Reading an antibody interface with a bacterial thermonuclease

The target is a thermonuclease family protein from Sphingomonadaceae, possibly a single domain of it.

Target sequence: MFSGVVRYVGDGDSLCIGPKGKPDRWVEVRLADFNAPELNERGGQRAKALLRQLAMGRRLVCTAGRRSYDRVVAACTRDGRAVGDELRRRGGTEGGR

The binder is an antibody Fv with a heavy chain (HC) and a light chain (LC), each numbered sequentially.

Starting design: VH: QVQLVQSGAEVKKPGSSVKVSCKASGGSLFTGKVSWVRQAPGQGLEWMGWIYAVVSQSNYAQKFQGRVIITADESSNTAYMELNSLKSEDTAVYYCAKLNLNFNLEIPVDGLTPDIIWGQGTMVTVSS VL: DIVLTQTPLSLPVSLGDQASISCRSSQSYVDDKGNTYFHWYLQKPGQSPKLLIYKVSNRASGVPDRFSGSGSGTDFTLKISRVEAEDLGVYFCSQIGGDGTETFGAGTKLELK

Predicted starting complex, target first:
Amino acid sequence: MFSGVVRYVGDGDSLCIGPKGKPDRWVEVRLADFNAPELNERGGQRAKALLRQLAMGRRLVCTAGRRSYDRVVAACTRDGRAVGDELRRRGGTEGGR
Amino acid sequence: QVQLVQSGAEVKKPGSSVKVSCKASGGSLFTGKVSWVRQAPGQGLEWMGWIYAVVSQSNYAQKFQGRVIITADESSNTAYMELNSLKSEDTAVYYCAKLNLNFNLEIPVDGLTPDIIWGQGTMVTVSS
Amino acid sequence: DIVLTQTPLSLPVSLGDQASISCRSSQSYVDDKGNTYFHWYLQKPGQSPKLLIYKVSNRASGVPDRFSGSGSGTDFTLKISRVEAEDLGVYFCSQIGGDGTETFGAGTKLELK
Repeated sequence: MFSGVVRYVGDGDSLCIGPKGKPDRWVEVRLADFNAPELNERGGQRAKALLRQLAMGRRLVCTAGRRSYDRVVAACTRDGRAVGDELRRRGGTEGGR
Repeated sequence: QVQLVQSGAEVKKPGSSVKVSCKASGGSLFTGKVSWVRQAPGQGLEWMGWIYAVVSQSNYAQKFQGRVIITADESSNTAYMELNSLKSEDTAVYYCAKLNLNFNLEIPVDGLTPDIIWGQGTMVTVSS
Repeated sequence: DIVLTQTPLSLPVSLGDQASISCRSSQSYVDDKGNTYFHWYLQKPGQSPKLLIYKVSNRASGVPDRFSGSGSGTDFTLKISRVEAEDLGVYFCSQIGGDGTETFGAGTKLELK
């Protein structure tokens, strides 16, 4: 379990958390509970915008799941609510494989 | 500017254990993965495992599963690799390496470059 | 278990020659963002390894443009357009698989004729 403030949203299911002004200390997170379309796919830019609205500048609490090389695959909560569930409630569409 | 300094060379008997330390200066060791890689004399590189202390994850090569323990002490900015039940074929130089997780970041990369920072190596000799 | 096969294992050259090193993988891996985690390292005598090329074709910081990497699937190549004395040493390829484990090739020793 780890936590931090969202400093960057890369796409609809990827973001960085960590201390302000210290990007070398940020953790790059791939959300385990939401599978957004890629940026170059239909709906990708909308999914990025929704994650940014939900999470940018907010503290997330995350639990890492499966291992990967450079990203941490994790389920995250904002104020105790699952980020994936909040994205779906806000009309987030899960997309391609 | 991050530098990794490892503990000194060790001579060990078969059946014993060794614990190699890897201390960082000039920055935090645990803002990314810390990997351990060994190299037997005249041989290639062999990945042993990594720890990502901030996210409480570790991963071990199957060959070393059950014999290797990789740990982190964040307060001393030091990682450790312990190898148990030593055999003569464990004679090698043991390296720690810090992996910069920004390989995939395309956003505020001012002052960030993808790199892997290696320690100087620790020779462990296993002989009777 | 990924196996990397480097060829040749020894590559004698004259300074100024072009050099080419091949690495073949027993299995491909591309993540959900299209990344291939295939890297090249140089180890000079008495030194720790140093990163040369990451993710197939990207030069690490401070690596001269005479080094280039290419490949896809299971076949990867490192080229040096004009070998200099500082380029001598052992070159290793590596690949990280979907389970986050890493494998190294056996190495290619670049040495003077």

Binder residues are always marked HC or LC; unmarked residues are the target's. The site includes a loop from Gly65 to Asp70, strand residues such as Phe2, Val27 and Arg71, and a helical turn from Pro23 to Arg25. All structures and binding effects here are computed estimates, untested by experiment. Each candidate is built from, and compared with, the best so far, called the working design.

What does LC Y37D do to a CDR-L1 tyrosine that packs on Tyr69 and Asp70 and hydrogen-bonds to the latter? Predicted affinity is far lower. No reliable pose emerges, but losing a ring and putting an acid near Asp70 are plausible causes.

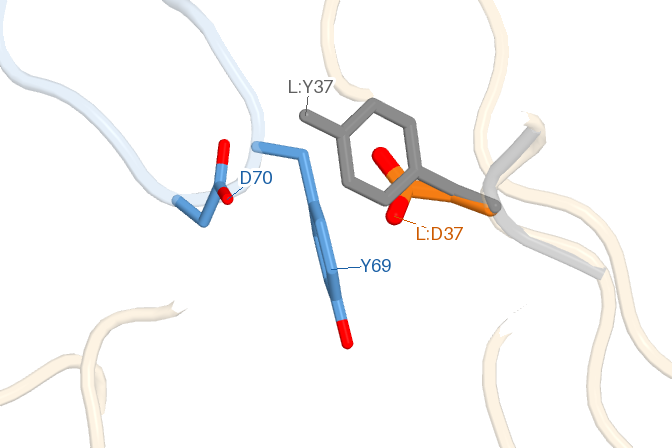
LC Y37D is overlaid on the earlier pose near Tyr69 and Asp70, with old side chains gray, new ones orange and target residues blue. Throughout, dashed lines are the polar contacts of just the one model drawn; the text goes by what most predictions agree on, which may be fewer bonds.

How does HC Y52D/I107L/L112F fare, where the original residues rest on Val72, on Tyr8, and on Pro23 and Asp24, respectively? It is predicted to diminish binding greatly. The placement is again uncertain, and no single swap can be blamed.

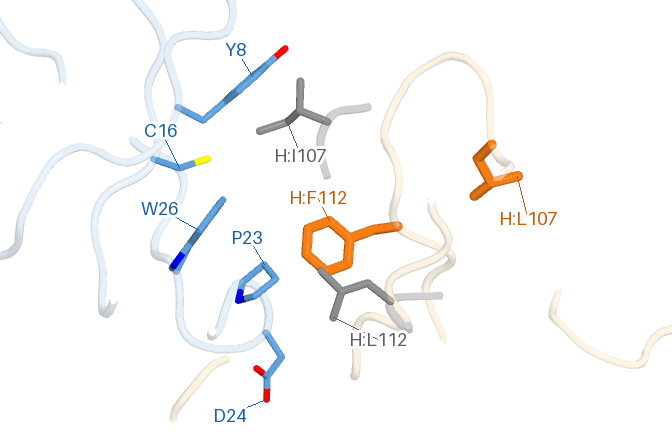
HC I107L/L112F is overlaid on the earlier pose near Tyr8, Cys16, Pro23, Asp24 and Trp26.

What follows from HC G32Q, at a CDR-H1 glycine with no lasting target contact? Predicted affinity increases, and this becomes the working design. The glutamine hydrogen-bonds to the Asp24 backbone, while HC Ser28 gains contact with Arg25 and HC Val55 with Val27. The added polar reach probably helps seat the loop.

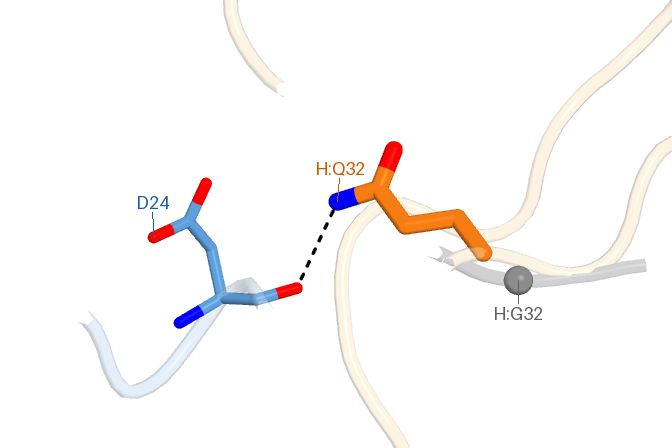
HC G32Q is shown with Asp24.

What about LC Y37M, replacing the ring that lies against Tyr69 and Asp70? Predicted affinity is lower. Methionine keeps only the Asp70 contact, and CDR-H2 loses packing on Val27 and Ala64. A flexible chain seems a poor substitute for a flat aromatic face.

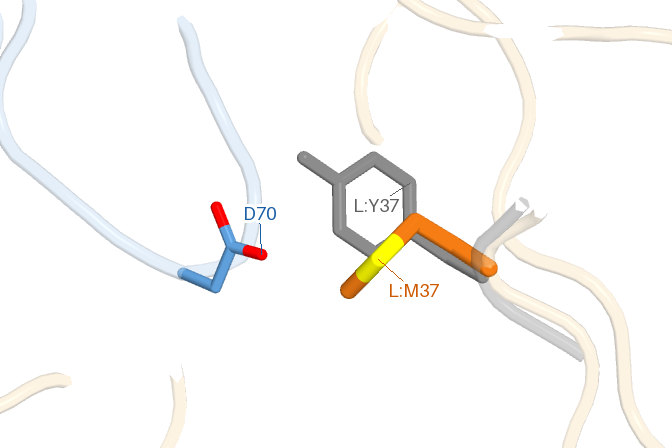
LC Y37M is shown with Asp70.

In CDR-H3, HC Phe103 packs on Asp70 and HC Leu112 on Pro23, so what does HC F103W/L112I change? Predicted affinity is about the same, and the pair is left behind. Tryptophan adds packing and a hydrogen bond with Tyr69, but isoleucine only grazes Pro23 and contacts with Tyr8, Trp26 and Val27 disappear. Gains and losses may cancel.

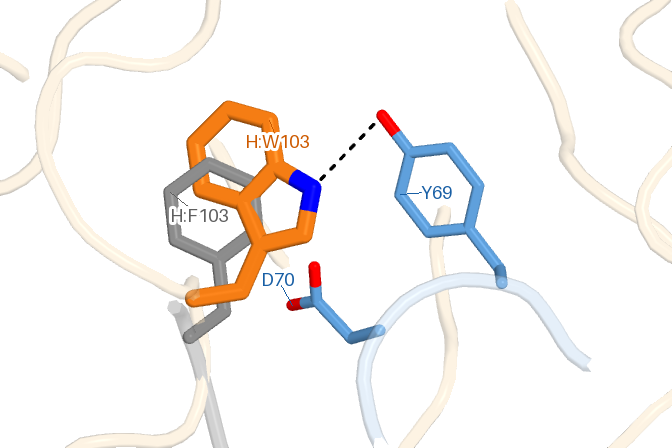
HC F103W is shown with Tyr69 and Asp70.

What comes of HC T31S with LC G97Q, where the threonine leans on Arg25 and the glycine has no regular partner? The pair is predicted to boost binding and is carried forward. Serine still meets Arg25, and glutamine makes no consistent contact, so the contacts explain neither the gain nor which swap supplies it.

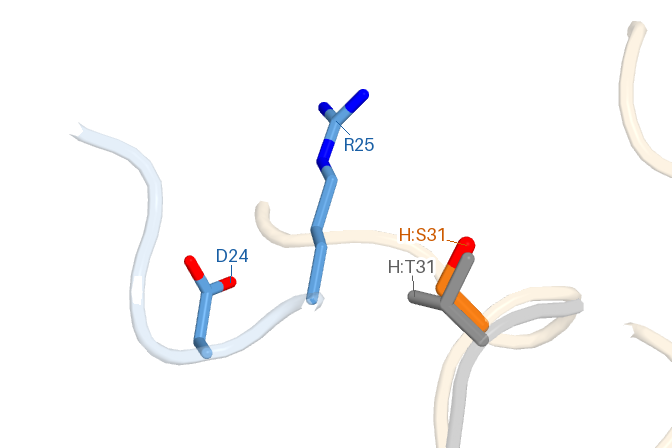
HC T31S is shown with Asp24 and Arg25.

How does HC F103G perform, given that the phenylalanine merely brushes Glu28 in this working design? Predicted affinity hardly moves, and phenylalanine stays. Glycine lies just within reach of Glu28 and Asp70. Together with the tryptophan result, this suggests the side chain contributes little at this stage.

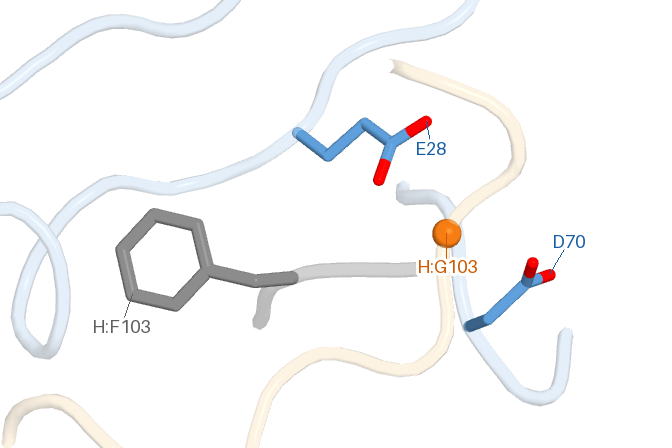
HC F103G is shown with Glu28 and Asp70.

What happens when HC S58Q joins LC Y37F/F38L? Beforehand, the serine's backbone hydrogen-bonds to Arg67, the tyrosine packs on Tyr69 and Asp70, and the phenylalanine has no steady target contact. Predicted affinity is higher, and all three enter the working design. The backbone bond and ring packing persist, while the leucine also lacks a partner. LC Lys33 no longer sits close to Arg30, though LC Asp32 nears Glu38, trading one like-charge pairing for another. Credit cannot be assigned, but the hydroxyl at LC 37 appears dispensable.

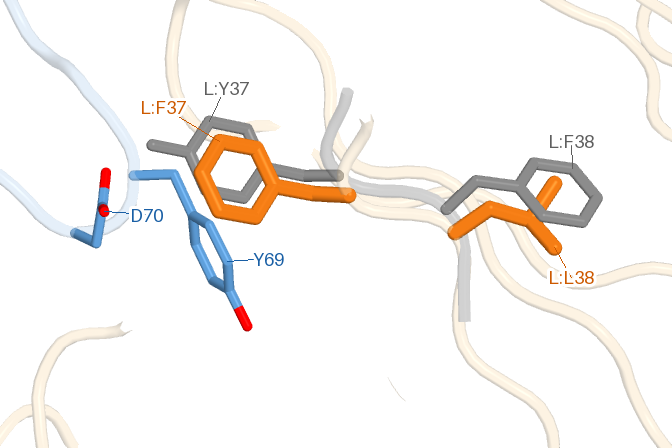
LC Y37F/F38L is shown with Tyr69 and Asp70.

HC Asn59 in CDR-H2 rests against Arg67, so what is the effect of HC N59R? Predicted affinity decreases sharply. The arginine still packs there, and HC Ile107 loses Cys16. Bringing two positive side chains together is a likely cost.

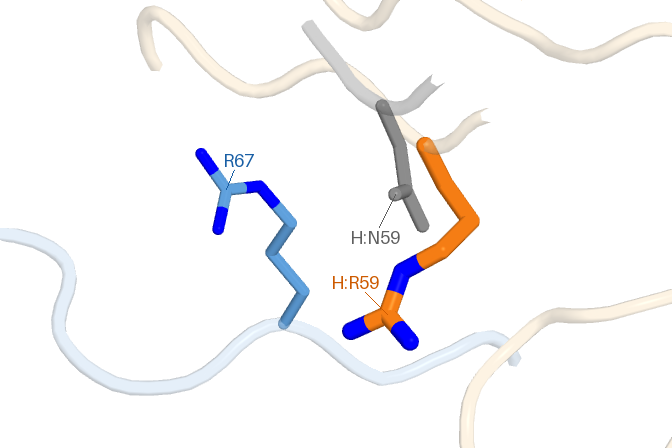
HC N59R is shown with Arg67.

Where does HC V55I/L105I with LC D31N lead? The valine touches Phe2, Val27 and Val72; the leucine touches Tyr8, Gly10, Leu15 and Glu28; the aspartate forms a salt bridge with Arg71 while lying near Asp70. This candidate is predicted to diminish binding. HC Ile55 loses Val27, HC Ile105 keeps only a backbone hydrogen bond to Glu28, and LC Asn31 gives up the salt bridge for a hydrogen bond to Asp70. Lost packing and lost charge pairing could both contribute.

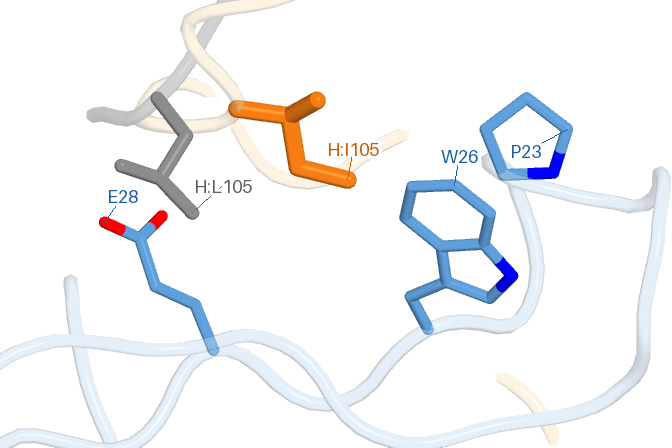
HC L105I is shown with Pro23, Trp26 and Glu28.

What is the result of HC V54A with LC K33R/G100R? The valine grazes Phe2 and Val27, the lysine forms salt bridges with Asp11, Asp13 and Glu38, and the glycine skims Ser68 and Tyr69. Predicted affinity is much lower. LC Arg33 gains a hydrogen bond to Ser14 but loses Glu38 and approaches Arg30. The alanine changes little, LC Arg100 finds no partner, and HC Gln32 loses its bond to Asp24. Extra positive charge may suit this arginine-rich surface poorly, though the swaps are not separated.

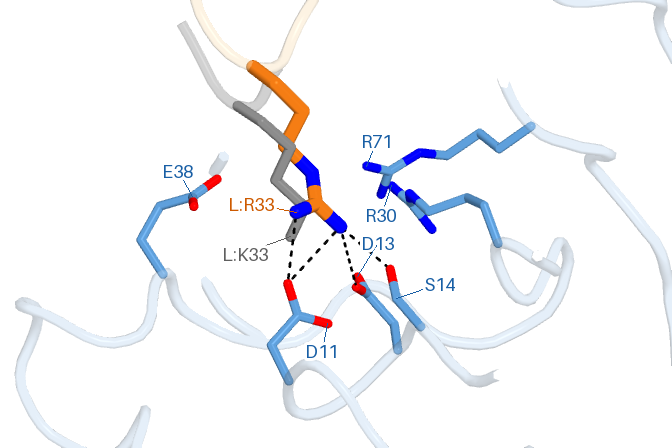
LC K33R is shown with Asp11, Asp13, Ser14, Arg30, Glu38 and Arg71.

What does HC S31H do where serine meets Arg25? Predicted affinity increases, and the swap is kept. Histidine also packs on Arg25, perhaps offering it a broader face. CDR-H3 adjusts too: HC Phe103 gains Asp70 and the HC Glu106 backbone hydrogen-bonds to Tyr8, while HC Ile107 leaves Cys16 and Trp26.

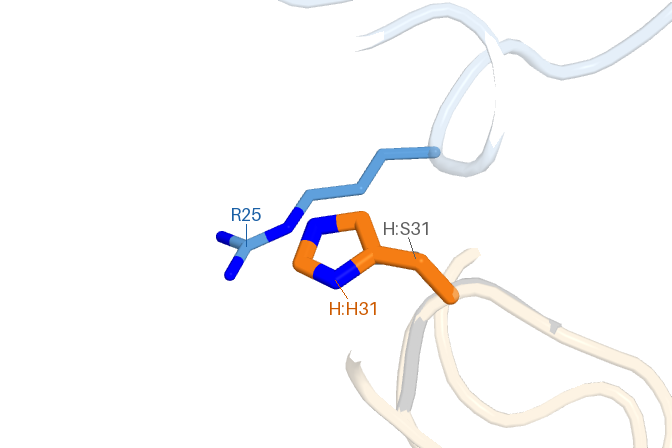
HC S31H is shown with Arg25.

LC Asp99 in CDR-L3 only lightly touches Arg67 and Ser68, so how does LC D99E fare? Predicted affinity decreases steeply. Glutamate makes no stable contact, the pose shifts, and HC Phe103 loses Tyr69 and Asp70. Keeping the charge is apparently not enough.

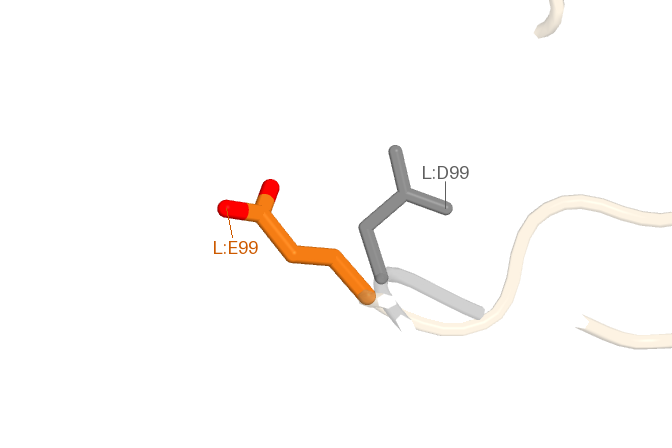
LC D99E is shown with no target residue close enough to draw.

And LC D99V, at that same aspartate beside Arg67 and Ser68? It is predicted to diminish binding severely. The binder shifts, valine lands on Arg71, and HC Lys33 loses its hydrogen bonds to the Ser68 and Tyr69 backbone. A short side chain does not seem sufficient either.

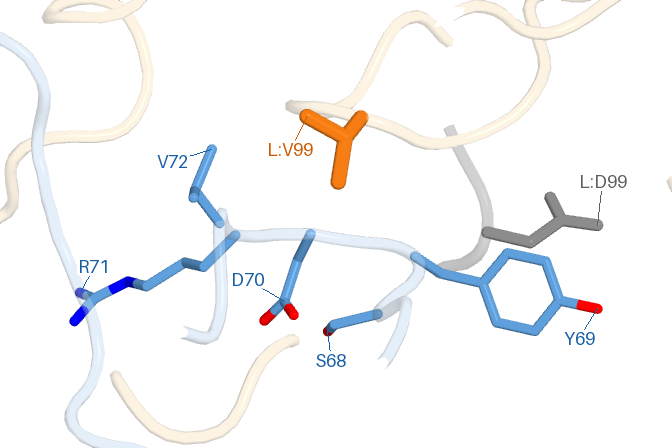
LC D99V is shown with Ser68, Tyr69, Asp70, Arg71 and Val72.

What about HC H31T with LC F37D/I96V, where the histidine packs on Arg25, the phenylalanine on Tyr69 and Asp70, and the isoleucine on Tyr69? Predicted affinity is far lower. The smaller residues still reach Arg25 and Tyr69, but LC Asp37 sits near the like charge of Asp70, and HC Leu101 loses Tyr69 and Asp70. LC Lys55 gains a salt bridge to Asp70. The earlier LC Y37D result makes the aspartate the leading suspect.

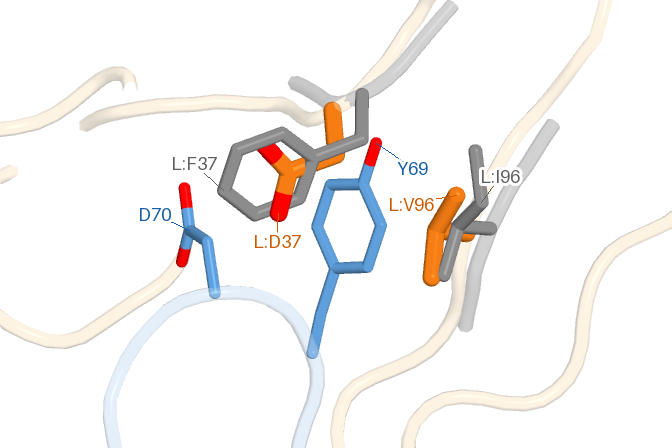
LC F37D/I96V is shown with Tyr69 and Asp70.

How does LC D99W compare with the aspartate and its faint contact with Arg67 and Ser68? Predicted affinity decreases. Tryptophan packs on Arg66 and its backbone hydrogen-bonds to that of Arg67, but HC Lys33 loses Ser68 and HC Asn59 loses Arg67. All three replacements disturb contacts elsewhere, suggesting that aspartate's combination of size and charge helps position the binder.

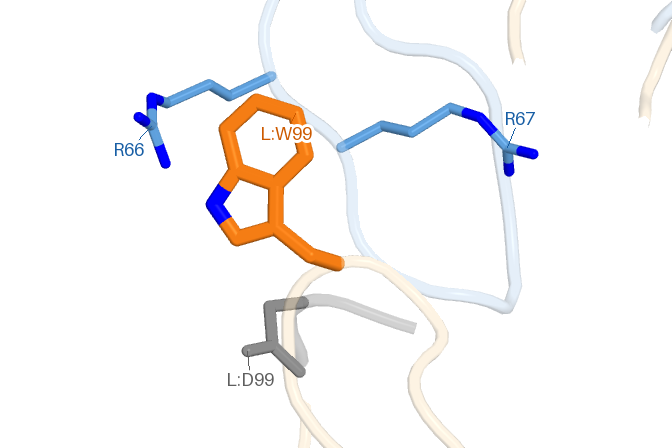
LC D99W is shown with Arg66 and Arg67.

What does HC Q57L do to a glutamine that packs on Ala64 and Arg67 and hydrogen-bonds to the Gly65 backbone? Predicted affinity is lower. Leucine touches Ala64 and Ser68 but cannot make that bond, and HC Lys33 and HC Gln58 also lose their bonds to the loop. The amide probably anchors this network.

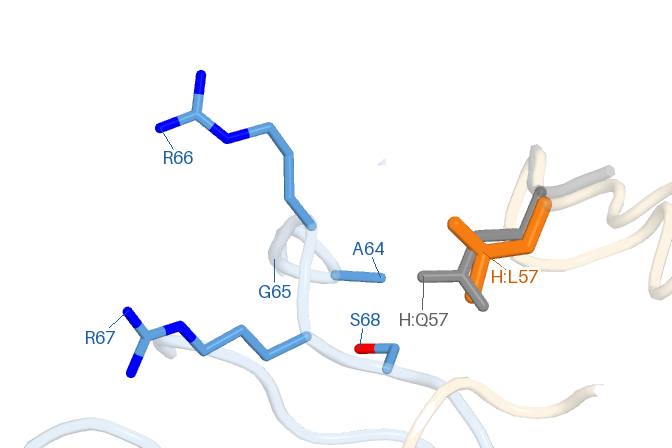
HC Q57L is shown with Ala64, Gly65, Arg66, Arg67 and Ser68.

The best design overall carries HC T31H/G32Q/S58Q and LC Y37F/F38L/G97Q. Its predicted affinity is far higher than at the start, and its interface is modeled with confidence.

Final design: VH: QVQLVQSGAEVKKPGSSVKVSCKASGGSLFHQKVSWVRQAPGQGLEWMGWIYAVVSQQNYAQKFQGRVIITADESSNTAYMELNSLKSEDTAVYYCAKLNLNFNLEIPVDGLTPDIIWGQGTMVTVSS VL: DIVLTQTPLSLPVSLGDQASISCRSSQSYVDDKGNTFLHWYLQKPGQSPKLLIYKVSNRASGVPDRFSGSGSGTDFTLKISRVEAEDLGVYFCSQIQGDGTETFGAGTKLELK

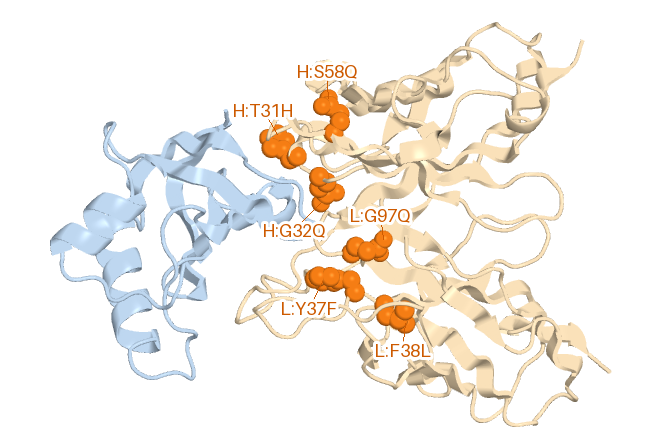
The final complex has the target in pale blue, the binder in pale orange and the changed side chains as orange spheres.

The predictions favor a binder that holds the target's Gly65 to Asp70 loop in two ways. HC Lys33 and HC Gln57 hydrogen-bond to its backbone, while an aromatic ring at LC 37, joined by HC Leu101 and LC Ile96, packs around Tyr69. At the helical turn, they favor histidine at HC 31 against Arg25 and glutamine at HC 32 reaching Asp24.

The best model also keeps HC Tyr52 and HC Val55 on the hydrophobic patch around Val27 and Val72, LC Asp31 and LC Asp32 by Arg71, and LC Lys33 by Asp11 and Glu38, although none is tested alone. HC 103 appears tolerant. The predictions argue against an acid or methionine at LC 37, arginine at HC 59 facing Arg67, leucine at HC 57, and replacing LC Asp99, however slight its direct contact looks.